A binder at this site has a mixed surface to cover: a helix and its flanking loops carry charged, polar and aromatic groups, next to strands with greasy side chains. It must bury the nonpolar parts while compensating the polar ones for the water they lose. The target is a NIPSNAP domain-containing protein from Heimdallarchaeum, and the binder is a nanobody. All structures and binding effects here are computed, not measured.

Target sequence: MSKKPGIYYIVMFDWPEEVSSELSKKVREFHELVEKALWIREIVAASGGIGIGATSIWLFWLQDYTDLNKLLRSEEEISKFYHEWTKEMQNVETMVREEVIFV

Starting nanobody: QVQLQESGGGLVQAGGSLRLSCAASGSGFRFLIMGWYRQAPGKQRELVAAISINGGTYYANSVKGRFTISRDNAANTVYLQMNSLKPEDTAVYYCNVLADSDARGLKEYWGQGTQVTVSS

Computed backbone of the complex, before any changes:
């Protein structure tokens, strides 16, 4: 069964220079919430490497902008953790890309 | 440049209704998510309601069943119908949009705010 084309919400960021155990725990909890959310198709989290830009990327594969609204603009636990996470990170940049379908 | 024009605030007695409007404009922008936040004196700004370009909605628990958000995608205008108003709904209401453009990427924009006052 194929899924409809979705969107990619991309968060690029740097970790703060000092990472407390509390911050590390919050980020793991957020990642667990994201992985359990049925309305998030997939998360890809990557860090490090060589290249231009921020050292870390989280990519959220979502169905459409209604799901982005749910991540960013709700009172659900996942939305609250999202805002706490981005508040703690440095040099946060976000972008959206729409999935390309080749026919 | 994104411009947001808000209207519809004012003074109303408890149990009454108001309808807020916010028209968004800006060449080359798509207004992906539009909505309303509010801020009462001495409190933090809080989300009231939001609606995506795809029509999906979210409401704060405090306003569910009383407020309705809708949008006209052709006019890039979001509306908030506020029914059964209570004194605790008194706040400055801010239009908020998440907009995308080639030149600026994905950015958040805020209106100037409109006062809603609900008297007993």
């Amino acid at each position: 069964m194929s899924k409809k084309p979705g969107i990619y919400y991309i968060v690029m960021f740097d970790w703060p220079e000092e990472v407390s155990s509390e911050l590390s725990k919050k980020v793991r909890e957020f990642h667990e919430l994201v992985e359990k959310a049925l309305w998030i198709r997939e998360i890809v989290a990557a860090s490090g490497g060589i290249g231009i830009g921020a050292t870390s990327i989280w990519l959220f594969w979502l169905q459409d902008y209604t799901d982005l609204n749910k991540l960013l603009r709700s009172e659900e636990e996942i939305s609250k953790f999202y805002h706490e996470w981005t508040k703690e990170m440095q040099n946060v940049e976000t972008m959206v890309r729409e999935e390309v379908i080749f026919v | 440049q994104v411009q947001l024009q808000e209207s519809g605030g004012g003074l109303v007695q408890a149990g009454g209704s108001l309808r807020l409007s916010c028209a968004a404009s800006g060449s080359g922008f798509r207004f992906l998510i539009m909505g309303w936040y509010r801020q009462a004196p001495g409190k933090q700004r809080e989300l009231v309601a939001a609606i995506s370009i795809n029509g999906g909605t979210y409401y704060a628990n405090s306003v569910k069943g009383r407020f309705t958000i809708s949008r006209d995608n052709a006019a890039n205008t979001v509306y908030l119908q506020m029914n059964s108003l209570k004194p605790e709904d008194t706040a400055v209401y801010y239009c908020n949009v998440l907009a995308d453009s080639d030149a600026r990427g994905l950015k958040e924009y805020w209106g100037q705010g409109t006062q809603v006052t609900v008297s007993s």

Numbering runs sequentially along each chain and follows no antibody scheme. Each step makes substitutions in the parent, the best nanobody so far.

## Step 1: Two phenylalanines

What does N54F+L106F do? In CDR2, N54 lies against target D64 and Y65 and hydrogen-bonds to the Y65 backbone. In CDR3, L106 rests on target Y9, M95 and V96.

The pair is predicted to diminish binding sharply, leaving no reliable pose. A lost hydrogen bond or crowding by either ring could be responsible.

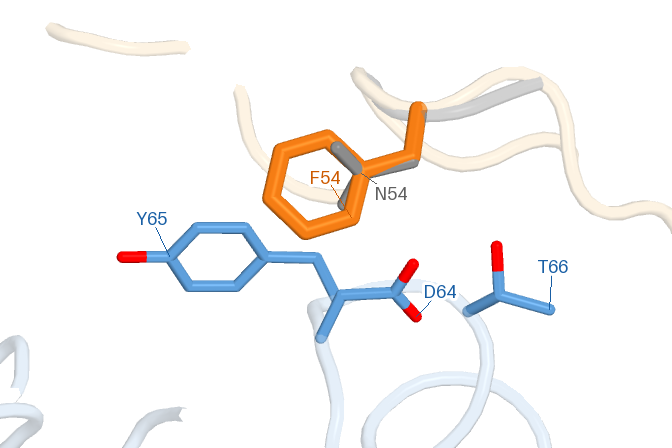
N54F overlaid on the parent's pose near D64, Y65 and T66, with the old side chain gray, the new one orange and target residues blue. Each close-up shows one of several predicted models, with close polar atoms joined by dashes; a bond that most other predictions lack is treated as absent in the text.

## Step 2: Shifting polarity

How does L32N+Y58F+N96L fare? L32 in CDR1 contacts target Y65, while Y58 in CDR2 lies along target R73, S74 and E75, hydrogen-bonding to E75. N96 in CDR3 only grazes target R73.

Predicted binding falls steeply, and no dependable pose emerges. Removing the tyrosine hydroxyl may matter, but so may either swap between greasy and polar side chains.

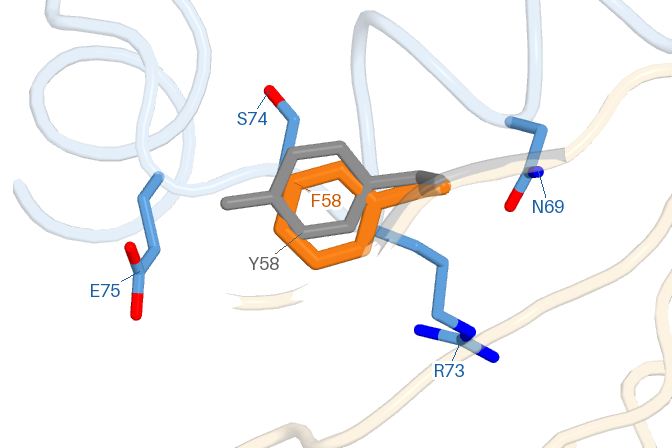
Y58F overlaid on the parent's pose beside target N69, R73, S74 and E75.

## Step 3: Amide to acid

What follows from N96D alone, at the residue that brushes target R73?

This substitution is predicted to boost binding, and the variant becomes the parent. D96 forms a salt bridge with R73. Aspartate is about the size of asparagine, so it probably adds charge attraction without demanding more room.

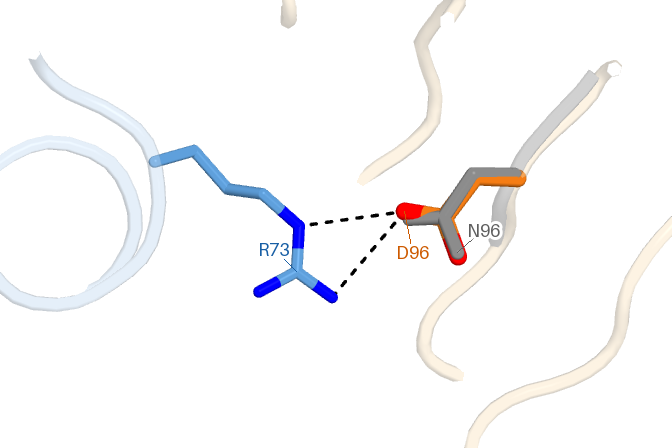
N96D beside target R73.

## Step 4: Adding and removing leucine

What is the effect of T57L+L106G? T57 in CDR2 scarcely meets target N69, while L106 covers target Y9, M95 and V96.

Together they are predicted to diminish binding greatly, with no convincing pose. Glycine gives up the nonpolar cover and loosens the loop, a plausible cause, although T57L may contribute.

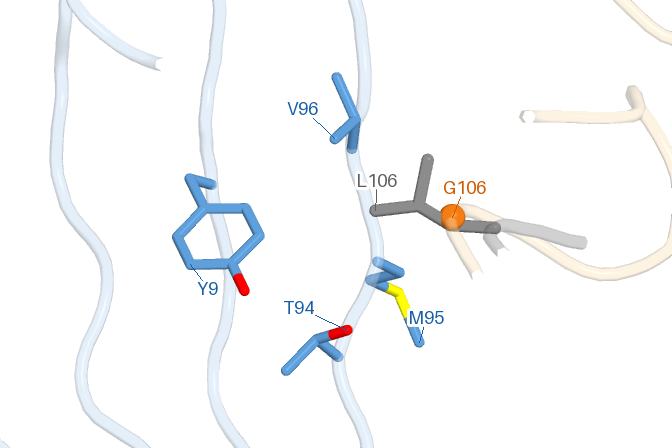
L106G near target Y9, T94, M95 and V96.

## Step 5: Across two loops

Where does S52D+N54G+D100Y lead? S52 in CDR2 sits against target Y65 and T66, hydrogen-bonding to both the backbone and side chain of T66. N54 bonds to the target's Y65 backbone, and D100 in CDR3 skims target V96.

The model finds no trustworthy pose and predicts much weaker binding. Disrupted CDR2 hydrogen bonds are one possible explanation, but the three effects are entangled.

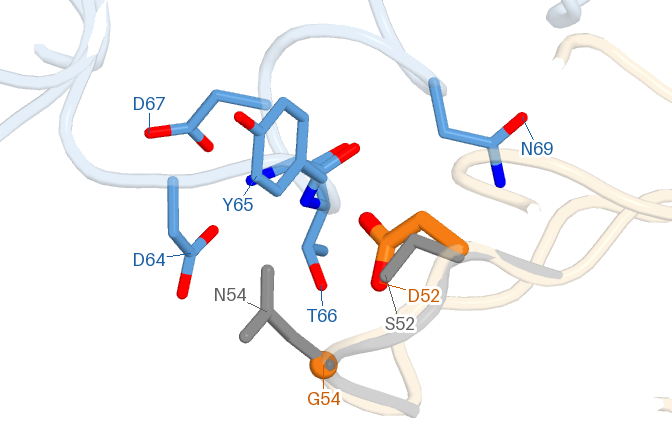
S52D and N54G overlaid on the parent's pose near target D64, Y65, T66 and N69.

## Step 6: Proline and threonine

How does the interface respond to G56P+Y58T? The backbone of G56 hydrogen-bonds to target T66, and in this parent Y58 lies against target N69, K70 and S74.

A large loss of binding is predicted, without a settled pose. Proline restricts the backbone and lacks an amide hydrogen, which could upset this turn, while threonine cannot reach as far as tyrosine.

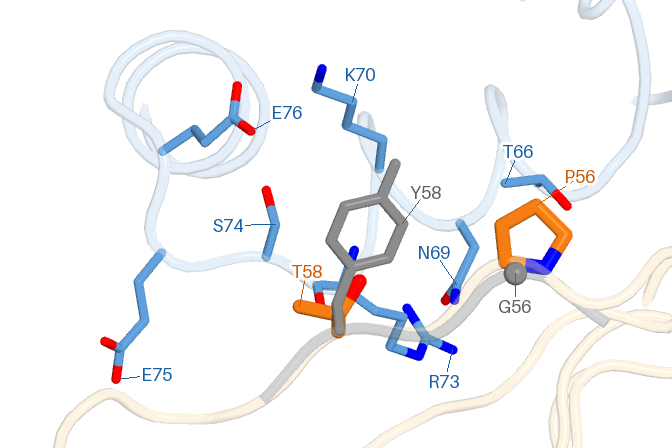
G56P and Y58T overlaid on the parent's pose near target T66, N69, K70 and S74.

## Step 7: Two lysines and a valine

What comes of I33V+Y58K+E108K? I33 in CDR1 contacts target L68 and N69, Y58 lies by target N69, K70 and S74, and E108 in CDR3 forms a salt bridge with target R73.

This set is predicted to diminish binding severely, and no credible pose remains. The lysines probably face repulsion from K70 and R73, though the smaller valine could also cost packing.

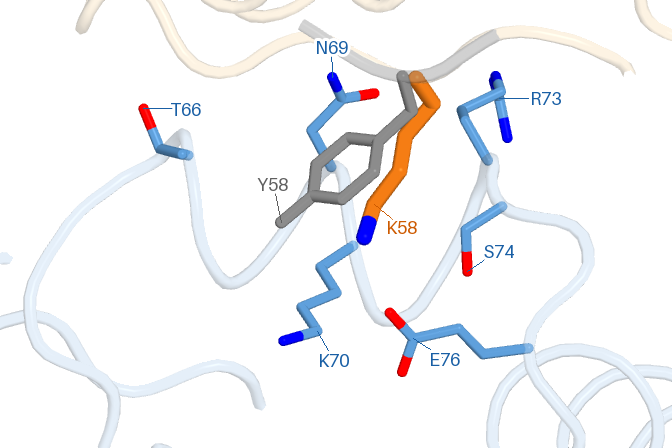
Y58K overlaid on the parent's pose near target N69, K70, R73 and S74.

## Step 8: Rings in CDR1 and CDR3

What happens with R30H+L106Y? R30 in CDR1 makes a salt bridge with target E98, and L106 sits on the target's strands at Y9, M95 and V96.

Binding is expected to drop heavily, with the pose left uncertain. Histidine is unlikely to keep the salt bridge, and tyrosine may be too bulky. Every replacement of L106 so far has had a companion, so none isolates its role.

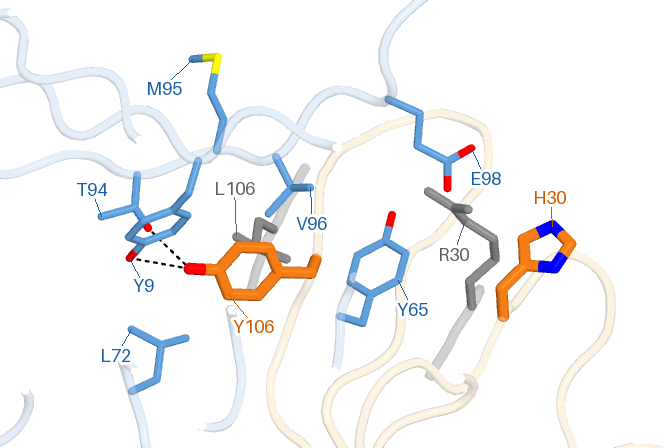
R30H and L106Y near target Y9, M95, V96 and E98.

## Step 9: Rings in CDR2

What does I51Y+Y58H bring? I51 hardly touches target N69, whereas Y58 rests against target N69, K70 and S74.

The combination is predicted to diminish binding markedly and yields no reliable pose. Position 51 usually faces into a nanobody's core, so tyrosine might distort CDR2. The histidine's share is unknown.

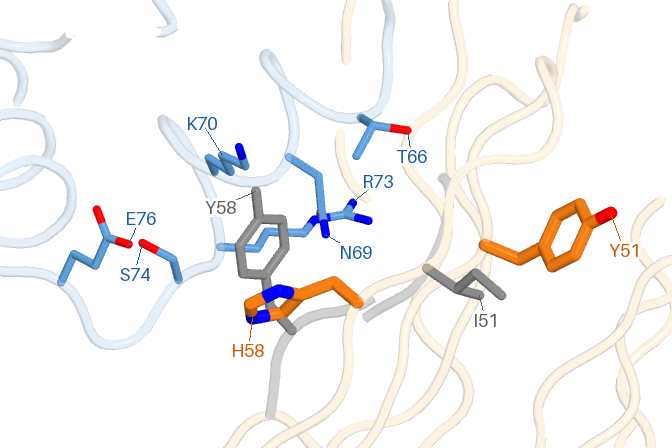
I51Y and Y58H near target N69, K70, R73 and S74.

## Step 10: Moving a glycine

How does N54G+G56S+D100Y turn out? N54 contacts target D64 and Y65, G56 bonds through its backbone to target T66, and D100 lies at the fringe of target V96.

The prediction is far weaker binding, with no well-defined pose. Relocating glycine may reshape the CDR2 turn, but D100Y could also be involved.

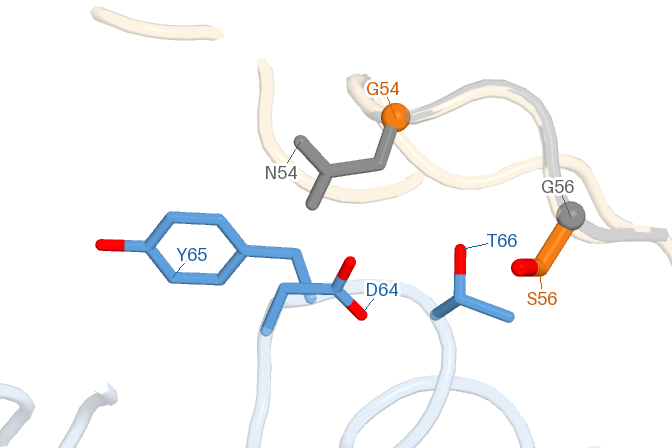
N54G and G56S overlaid on the parent's pose near target D64, Y65 and T66.

## Step 11: Three edge positions

What results from R30I+N54K+Y58N? R30 pairs with target E98, N54 lies on target D64 and Y65 and bonds to the Y65 backbone, and Y58 contacts target N69, K70 and S74.

The trio is predicted to boost binding and becomes the parent. I30 makes no lasting target contact, and K54 touches only D64. N58, however, hydrogen-bonds to the backbones of N69 and R73 while resting against S74. Those bonds may outweigh the losses, although this step cannot assign credit.

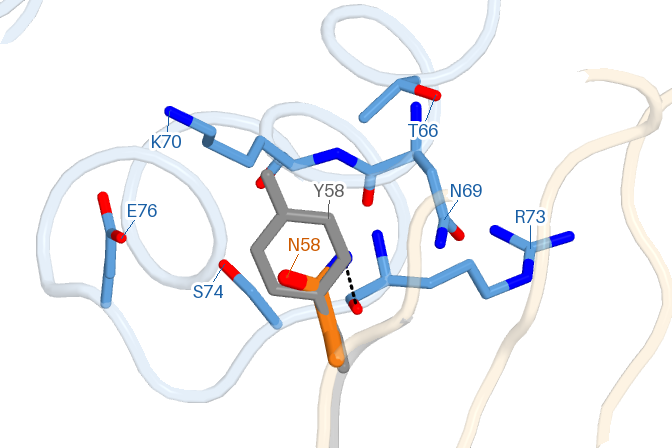
Y58N near target N69, K70, R73 and S74.

## Step 12: Three reversions

What if K54N+N58Y+D96N restores three starting residues? K54 touches target D64, N58 bonds to the target backbone at N69 and R73, and D96 pairs with target R73.

Predicted binding declines drastically, and no secure pose is found. The likely cost is giving up both the N58 hydrogen bonds and the D96 salt bridge.

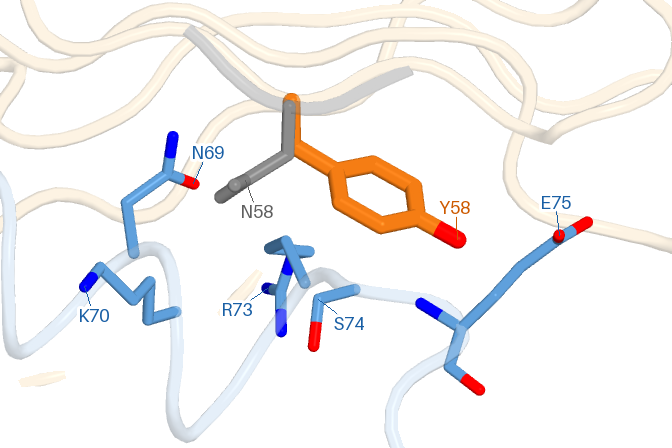
N58Y overlaid on the parent's pose near target N69, K70, R73 and S74.

## Step 13: Serine in CDR1

What does L32S do to a position that leans on target Y65?

It is predicted to diminish binding. S32 still touches Y65, while nanobody L98 gains contact with target R73 and nanobody L106 loses target M95. Serine probably covers the aromatic ring less well, and the distant changes suggest some shifting of the interface.

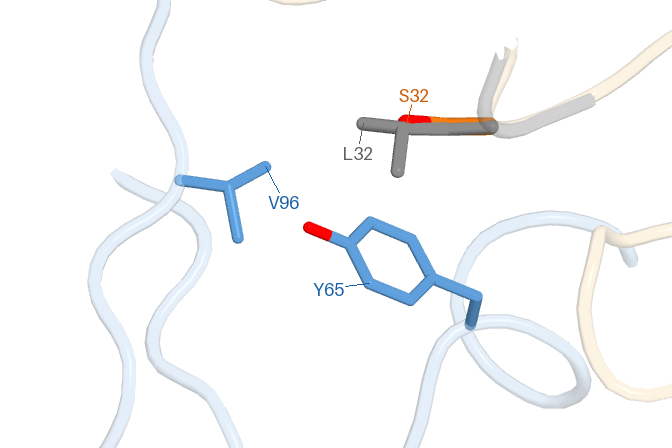
L32S beside target Y65 and V96.

## Step 14: Isoleucine in CDR2

How does N58I compare? N58 hydrogen-bonds to the target backbone at N69 and R73 and touches target S74.

Weaker binding is predicted. I58 lies against N69, K70 and S74 but makes no hydrogen bonds, and framework residue L47 loses its contact with target S74. This single substitution suggests that the amide's bonds are worth more here than nonpolar packing.

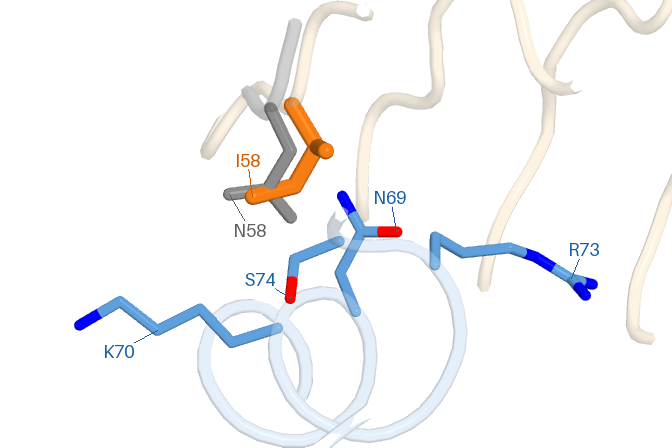
N58I beside target N69, K70, R73 and S74.

## Step 15: Hydroxyl to carboxylate

What does S52D do by itself? S52 nestles against target Y65 and hydrogen-bonds to target T66.

Alone, it is predicted to diminish binding strongly, leaving no believable pose. Aspartate is larger, costly to bury and unable to donate a hydrogen bond as serine does. It may therefore have been enough to cause the loss in step 5.

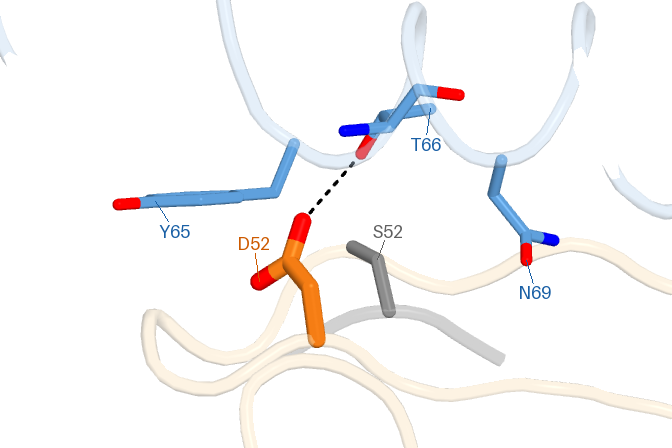
S52D near target Y65, T66 and N69.

## Step 16: Acid to amide

What is the consequence of D96N, at the residue that forms a salt bridge with target R73?

A steep fall in binding is predicted, and the pose becomes unreliable. Since the shape hardly changes, the missing charge is the likely reason. This agrees with step 3 and could explain much of step 12.

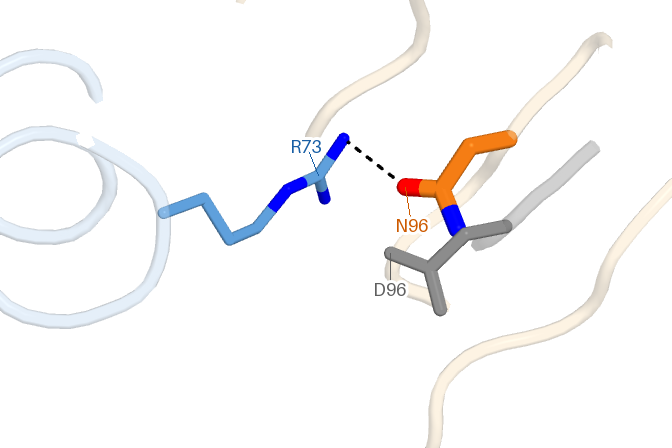
D96N beside target R73.

## Step 17: Two polar swaps

How does K54N+T57S perform? K54 contacts target D64, and T57 only brushes target N69.

The pair is predicted to boost binding and is carried forward. N54 again lies against D64 and Y65 and hydrogen-bonds to the Y65 backbone, while S57 remains marginal at N69. The recovered bond is the likelier explanation, but an indirect effect of serine cannot be excluded.

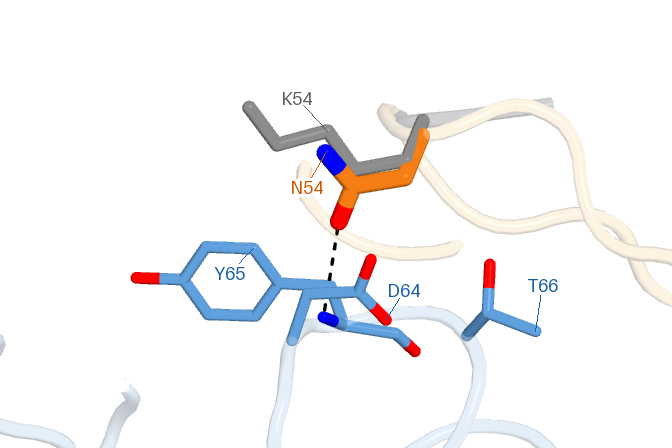
K54N near target D64, Y65 and T66.

## What the predictions favor

The best design comes from step 17 and carries R30I+T57S+Y58N+N96D relative to the start. Its modelled interface is confident, and its predicted binding is far stronger than the starting nanobody's.

Final nanobody: QVQLQESGGGLVQAGGSLRLSCAASGSGFIFLIMGWYRQAPGKQRELVAAISINGGSNYANSVKGRFTISRDNAANTVYLQMNSLKPEDTAVYYCDVLADSDARGLKEYWGQGTQVTVSS

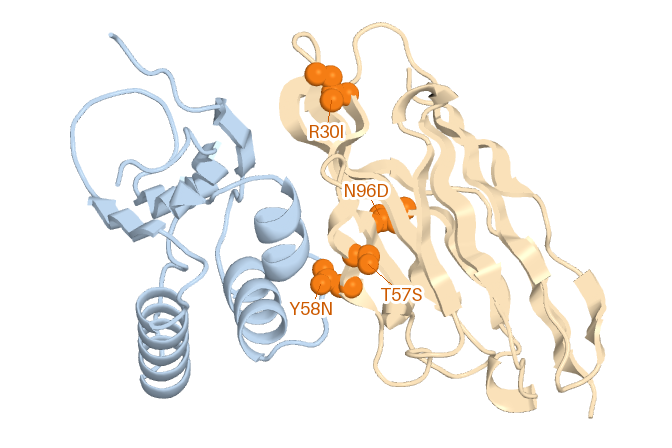
The final complex, with the target pale blue, the nanobody pale orange and side chains that differ from the start shown as orange spheres.

The predictions favor surrounding target R73 with negative charge, from nanobody D96 and E108, alongside packing from Y37, L47 and A50. The evidence is clearest for D96.

Along the target's helix and loops, they favor compact hydrogen-bonding side chains: S52 for T66, N54 for the Y65 backbone, and N58 for the backbones of N69 and R73. Nanobody G56 adds backbone bonds to target T66 and N69, and framework N61 bonds to target E75.

Aliphatic side chains suit the remaining surface, with L32 and I53 on target Y65, I33 on target L68 and N69, and L106 on target Y9, T94, M95 and V96. The salt bridge to target E98 appears dispensable.

Single substitutions argue against an acid at nanobody position 52, a neutral amide at 96, serine at 32 and isoleucine at 58. Combined substitutions suggest, less firmly, avoiding lysine near target K70 and R73, replacements for G56, and rings or glycine at position 106.